Substitutions in a minibinder against bacterial ferrous iron transport protein A

Target, ferrous iron transport protein A: MVSRMIGRGNMKRPNILWELKEKSQAIIEDLGEKIPAKFQLRLGELGLLKSQPITCLKKTPFNGPILYQVGDGVISLAREVAENIYITRKKNG

Starting binder: QSLYEELDDFLEFLSEKAREEVLKEAKKKGADEVFFFFRNLKSGRTIVFFERREGDKYSFFEFEIKQ

Structure prediction before any mutation:
């Protein structure tokens, strides 16, 4: 029975890419408004698009940029960008 | 005072030689910030994106790192 339990907590607060643990994978849900539209388009061209899997590869100390993989590309993102990218876990919802 | 600190953070993922190349190009272009970098795993090509601020205007540049 996978009734209404699936959606009950999701509207409270979206998971953000910045919080994805090393070696974990998630699905990109959306890019937030604080990322300028031009930069959102550029990130999309590099593979950061809704429904695409993204993996956290390596974090740096002191809240430095984090290395992610999307498709065949690896991209480093500073906190200010990654905390404004929304994700869901790779569990079927 | 955190400009070079930001560049250093993004450059941590590059080799020392590559970091020197990027810093040299950023200085040549008058870049204020390394925005991010991208690496294609199949080709190994690595592209650094940075911006230069001219008053209220922004210019964006790409620089491909040589091996």
């Amino acid at each position: 029975m996978v009734s209404r339990m699936i959606g009950r907590g999701n509207m409270k607060r979206p998971n953000i890419l910045w919080e994805l643990k090393e070696k974990s994978q998630a699905i990109i849900e959306d890019l937030g408004e604080k990322i300028p539209a031009k930069f959102q388009l550029r990130l999309g061209e590099l593979g950061l698009l809704k429904s695409q899997p993204i993996t956290c590869l390596k974090k740096t100390p002191f809240n430095g940029p984090i290395l992610y993989q999307v498709g065949d590309g690896v991209i480093s993102l500073a906190r200010e960008v990654a905390e404004n990218i929304y994700i869901t876990r790779k569990k079927n919802g | 005072q955190s400009l070079y600190e930001e560049l250093d953070d993004f450059l941590e993922f590059l080799s020392e030689k590559a970091r020197e190349e990027v810093l040299k190009e950023a200085k040549k272009k008058g870049a204020d910030e390394v925005f991010f970098f991208f690496r294609n795993l199949k080709s190994g090509r690595t592209i650094v994106f940075f911006e230069r601020r001219e008053g209220d205007k922004y210019s964006f540049f790409e620089f491909e790192i040589k091996q």

All structures and binding changes here are computed predictions, not measurements.

1. Q: True or false: R39L/F49D is predicted to cost the starting binder some binding. A: True, a great deal, so the start remains the current lead. Binder R39 pairs its backbone with target V74, and binder F49 rests on target L46; after the substitutions, no reliable pose emerges. Putting a charge against leucine may be costly, but this step cannot separate the two changes.

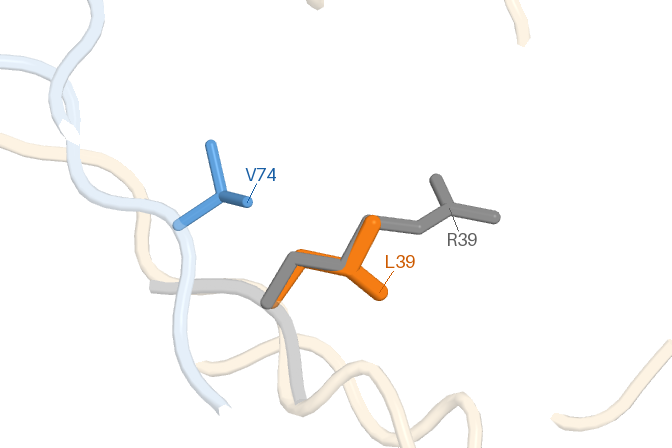
R39L beside target V74, with the old side chain gray, the new one orange and the target blue. Only one of the repeated predictions is pictured each time, with dashes for its possible hydrogen bonds; the description keeps to bonds found in a majority of the models.

2. Q: Is E6Q/L7W/L11F/F36A bad news for binding? A: No, predicted binding rises, and this becomes the current lead. On the binder's helix, Q6 newly reaches target P65 and W7 reaches target P65 and S76, while F11 makes no lasting contact. On its first strand, F36 lies against target L43, L46 and I75, whereas A36 only grazes the surface. The pose shifts, and binder F35 gains a backbone hydrogen bond to target A78. Less bulk may let the strand reseat, though no substitution can be credited alone.

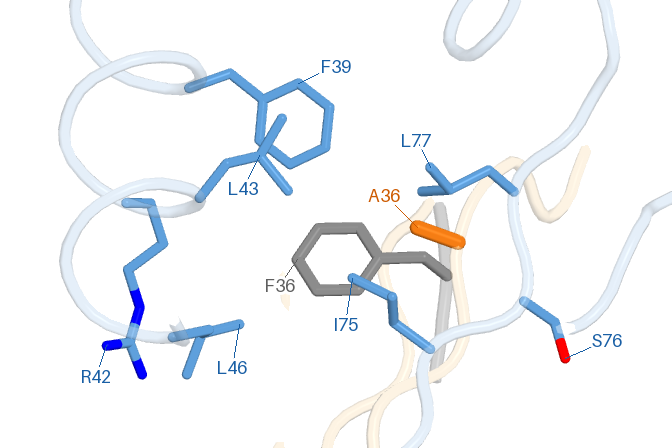
F36A with target F39, R42, L43, L46, I75, S76 and L77.

3. Q: With F10I, does the binder become less sticky? A: No, it is predicted to be about equally sticky, and the current lead stays. At this helix position, isoleucine keeps contact with target T60 and L67 but gives up P65 and S76, suggesting that the aromatic ring is dispensable.

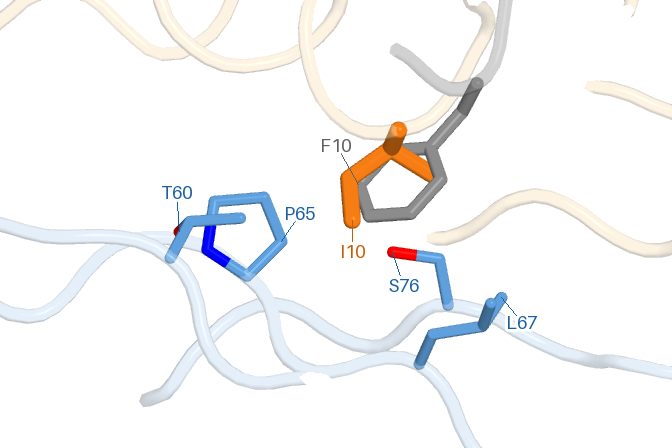
F10I with target T60, P65, L67 and S76.

4. Q: Is binding better after D9Q/F10M/F35H/F38M, or not? A: Not better; it is predicted to be far worse. The binder loses the D9 charge that pairs with target K58, along with three phenylalanines that touch target residues including L67, F39 and L46. No dependable pose remains, so the damage cannot be traced to one position.

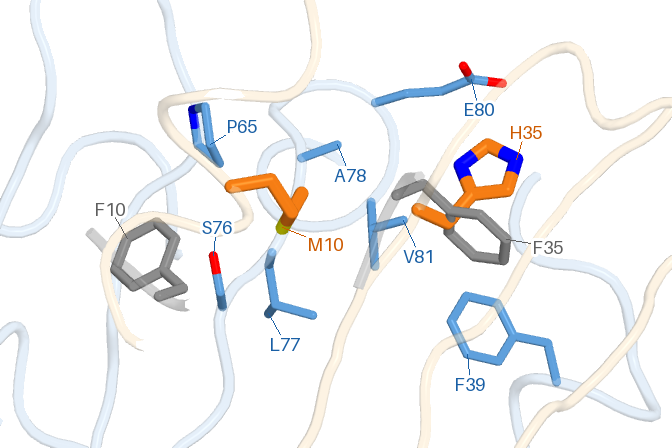
F35H and F10M with target residues including F39, P65, S76 and V81.

5. Q: Is the predicted effect of D9N/F37M on affinity positive, negative, or null? A: Positive, and both substitutions enter the current lead. Binder position 9 trades its salt bridge to target K58 for contact with target T60 and P65, while binder E12 takes over the bridge. Binder M37 preserves the backbone hydrogen bond to target S76. The helix may sit more favorably, although either substitution could be responsible.

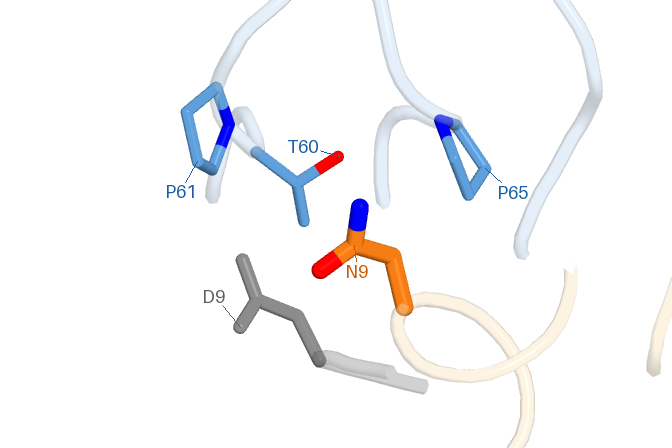
D9N near target T60, P61 and P65, with the old binder laid onto the new pose.

6. Q: True or false: R39L alone would cost some binding. A: False; predicted binding improves, and L39 joins the current lead. Leucine keeps the backbone bond to target V74 and also nestles against that valine, a nonpolar match that plausibly explains the gain. Binder W7 also settles onto target P65, S76 and A78. This points to F49D as the likelier problem in step 1, though the surrounding design has since changed.

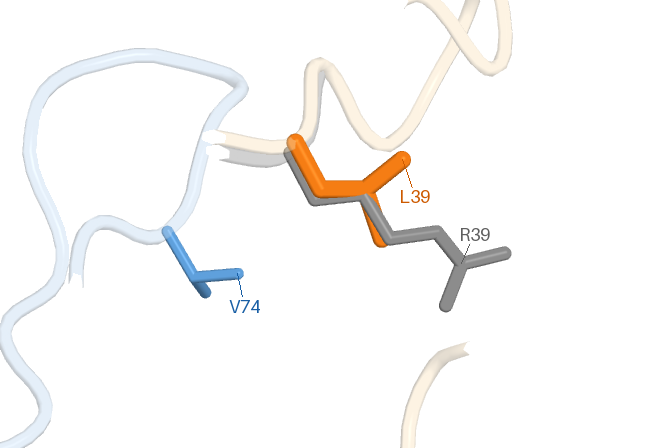
R39L beside target V74.

7. Q: Is F35I/F60P bad news for binding? A: Yes, predicted binding suffers, so neither is kept. Binder I35 retains the contacts with target A78 and V81, and both new residues touch target F39. The contacts do not explain the loss; proline, lacking a backbone NH, may disturb the binder's third strand.

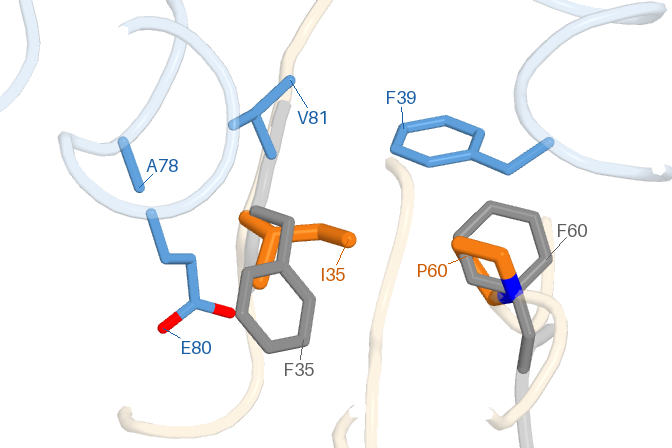
F35I and F60P with target F39, A78, E80 and V81.

8. Q: With K42R/R45E, does the binder become less sticky? A: Yes, far less in the prediction. Binder loop position 42 keeps its salt bridge to target D72, and replacing binder R45 removes a positive charge near target R42. Both look harmless locally. Binder W7 loses its target contacts, but why is unclear.

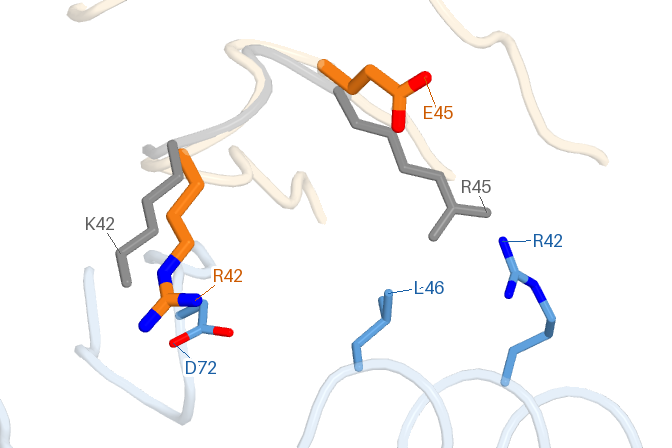
Binder K42R and R45E with target R42, L46 and D72.

9. Q: Is binding better after E33R, or not? A: No, modelled binding is much worse. Binder E33, on the first strand, has no steady target partner, whereas arginine forms a salt bridge with target E80. Meanwhile binder W7 again disengages. A new charge pair need not improve the whole interface.

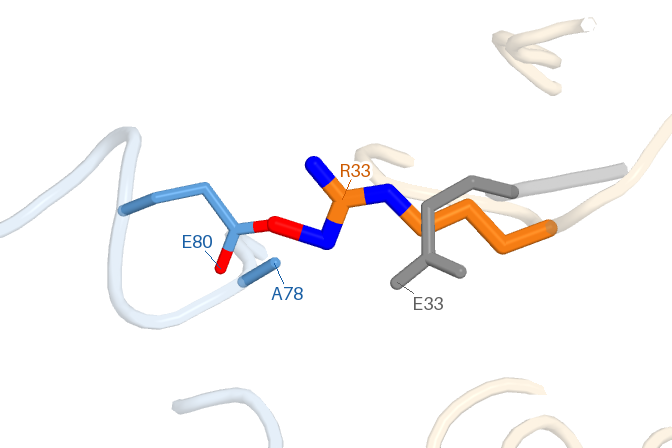
E33R with target A78 and E80.

10. Q: Is the computed effect of I65V on affinity positive, negative, or null? A: Negative. Neither residue at this third-strand position steadily touches the target. Binder N9 and F10 gain contact with target P65 as binder W7 leaves it. The effect is presumably indirect, perhaps through the binder's internal packing.

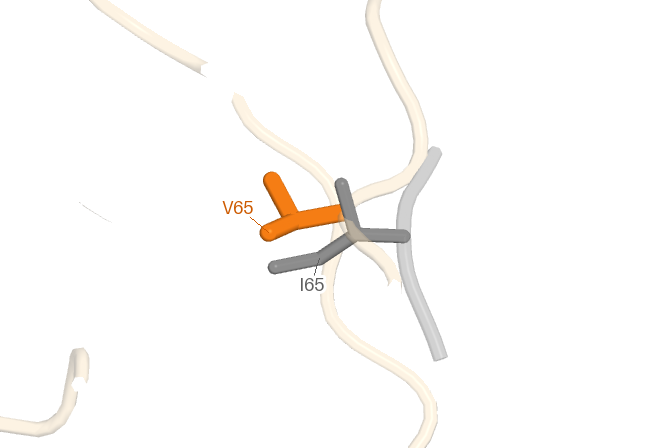
I65V, with no target residue close enough to draw.

11. Q: True or false: F35W/F38E/L41M/F60T would cost some binding. A: True, and the predicted loss is large. Binder W35 reaches further, onto target P36 and F39, which binder T60 merely brushes. However, binder E38 puts a charge against nonpolar target L46 and I75, and binder position 41 loses its backbone bond to target D72 and its contact with target V74. Either could outweigh the added surface.

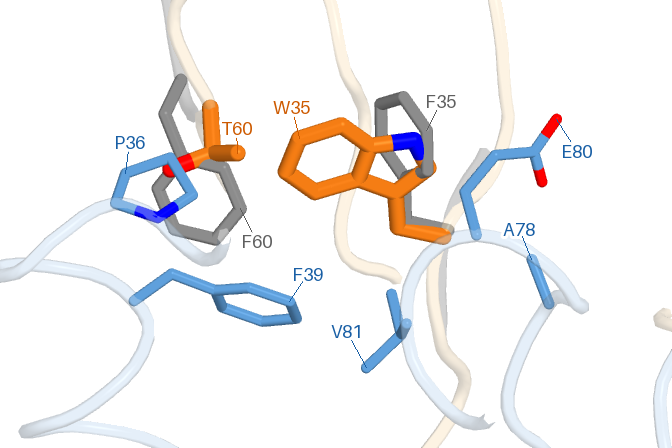
F35W and F60T with target P36, F39, A78, E80 and V81.

12. Q: Is W7L/M37S/Y58H/E62Q bad news for binding? A: Yes, predicted binding suffers badly. Binder L7 lacks tryptophan's contacts with target P65, S76 and A78, and binder Q62 offers target R42 a hydrogen bond in place of a salt bridge. Binder S37 keeps the backbone bond to target S76, and position 58 stays outside the interface. The lost ring and charge are plausible causes, neither tested alone.

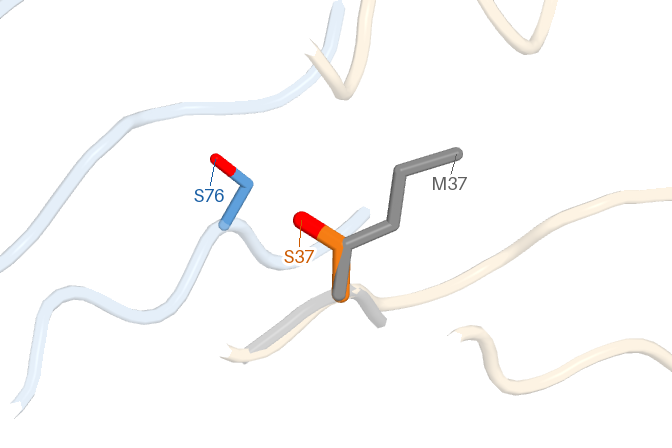
M37S beside target S76.

13. Q: With F13H/L41K, does the binder become less sticky? A: Yes, it is expected to be much less sticky. Binder F13 covers target L67 and V74, while histidine finds no lasting contact. Binder K41 keeps the backbone bond to target D72 but leaves target V74 for D72 and G73. Together, these more polar residues probably uncover a hydrophobic patch.

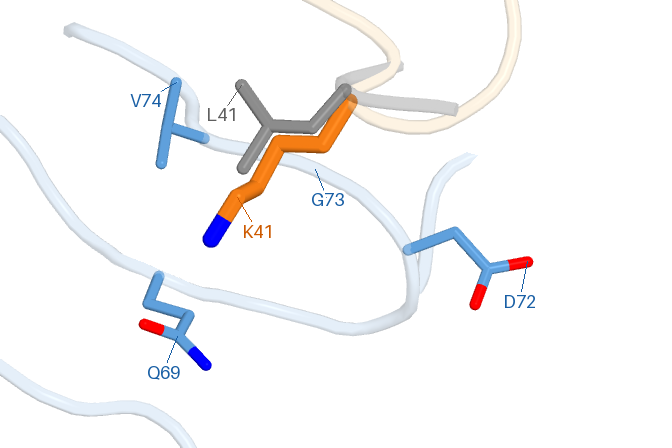
L41K with target Q69, D72, G73 and V74.

14. Q: Is binding better after N9L/F38Q/L39D/I47V, or not? A: No, computed binding is far worse. Binder L9 cannot make asparagine's hydrogen bonds to target T60 and the K59 backbone. Binder Q38 loses target G73, binder D39 retains only the backbone bond to target V74, and binder V47 gives up faint contacts with target R42 and L46. Making the first strand more polar probably contributes.

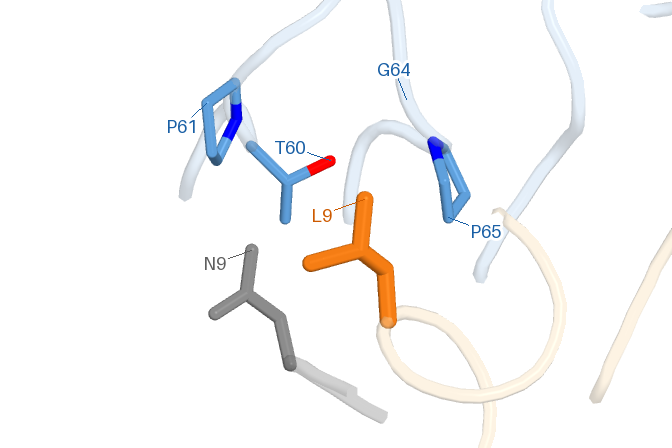
N9L near target T60, P61, G64 and P65, with the old binder laid onto the new pose.

15. Q: Is the predicted effect of F38V on affinity positive, negative, or null? A: Strongly negative. Valine still meets target L46 and I75 but falls short of G73, and binder W7 loses its contacts. Since valine is also nonpolar, this single substitution suggests that phenylalanine's size and shape matter here.

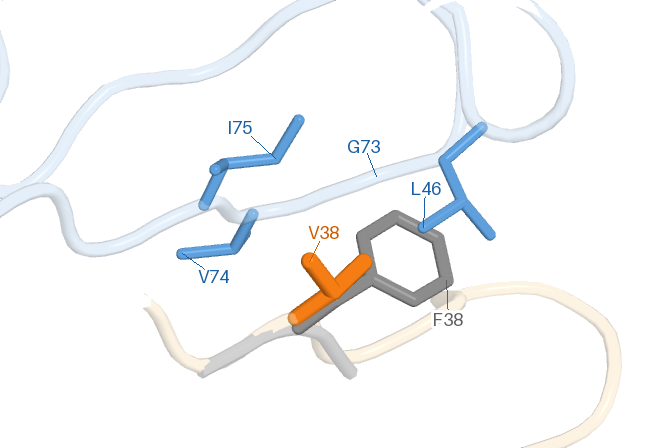
F38V with target L46, G73, V74 and I75.

16. Q: True or false: F13E/F35V/L41F/E62Q would cost some binding. A: True, predicted binding falls sharply. Binder E13 abandons target L67 and V74, binder V35 swaps target V81 for F39, and binder Q62 touches target R42 without the salt bridge. Binder F41 spreads over target D72, G73 and V74, apparently without making up for those changes.

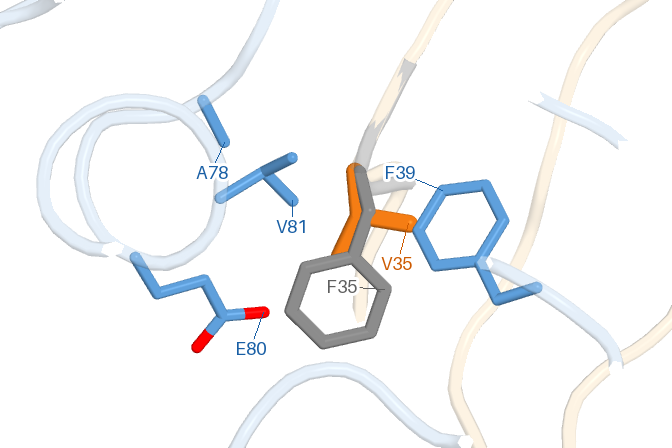
F35V with target F39, A78, E80 and V81.

The best design is the lead from step 6. It carries E6Q/L7W/D9N/L11F/F36A/F37M/R39L and is predicted to bind far better than the start.

Final binder: QSLYEQWDNFFEFLSEKAREEVLKEAKKKGADEVFAMFLNLKSGRTIVFFERREGDKYSFFEFEIKQ

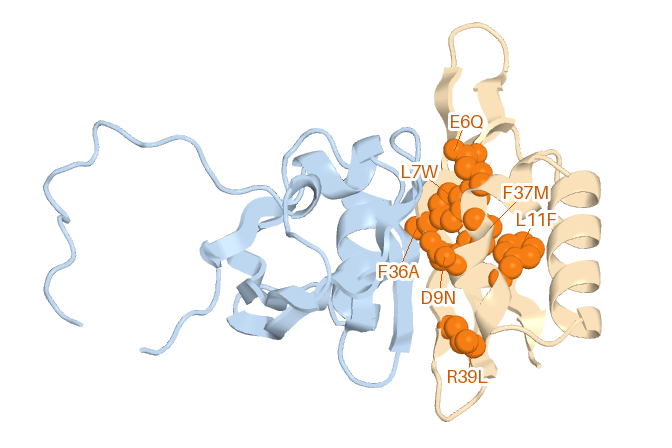
The final complex, with the target pale blue, the binder pale orange and side chains that differ from the start as orange spheres.

The predictions favor a binder strand and adjoining loop whose positions 35, 37, 39 and 41 form backbone hydrogen bonds with target A78, S76, V74 and D72. Single substitutions give the clearest side-chain preferences: a large aromatic at binder 38, over target L46, G73 and I75, and leucine at 39, against target V74. Binder position 10 accepts phenylalanine or isoleucine.

Less directly, the predictions favor nonpolar binder residues elsewhere: W7 near target P65, F13 and L41 around target V74, and F49 on target L46, together with a small residue at 36. Polar contacts complete the interface, with binder N9 meeting target T60, binder K42 meeting target D72 and binder E62 meeting target R42. The predictions disfavor charged or polar residues on the hydrophobic patches, shrinking position 38, arginine at 33 and possibly proline within a strand. Even trimming binder I65, outside the interface, costs predicted binding.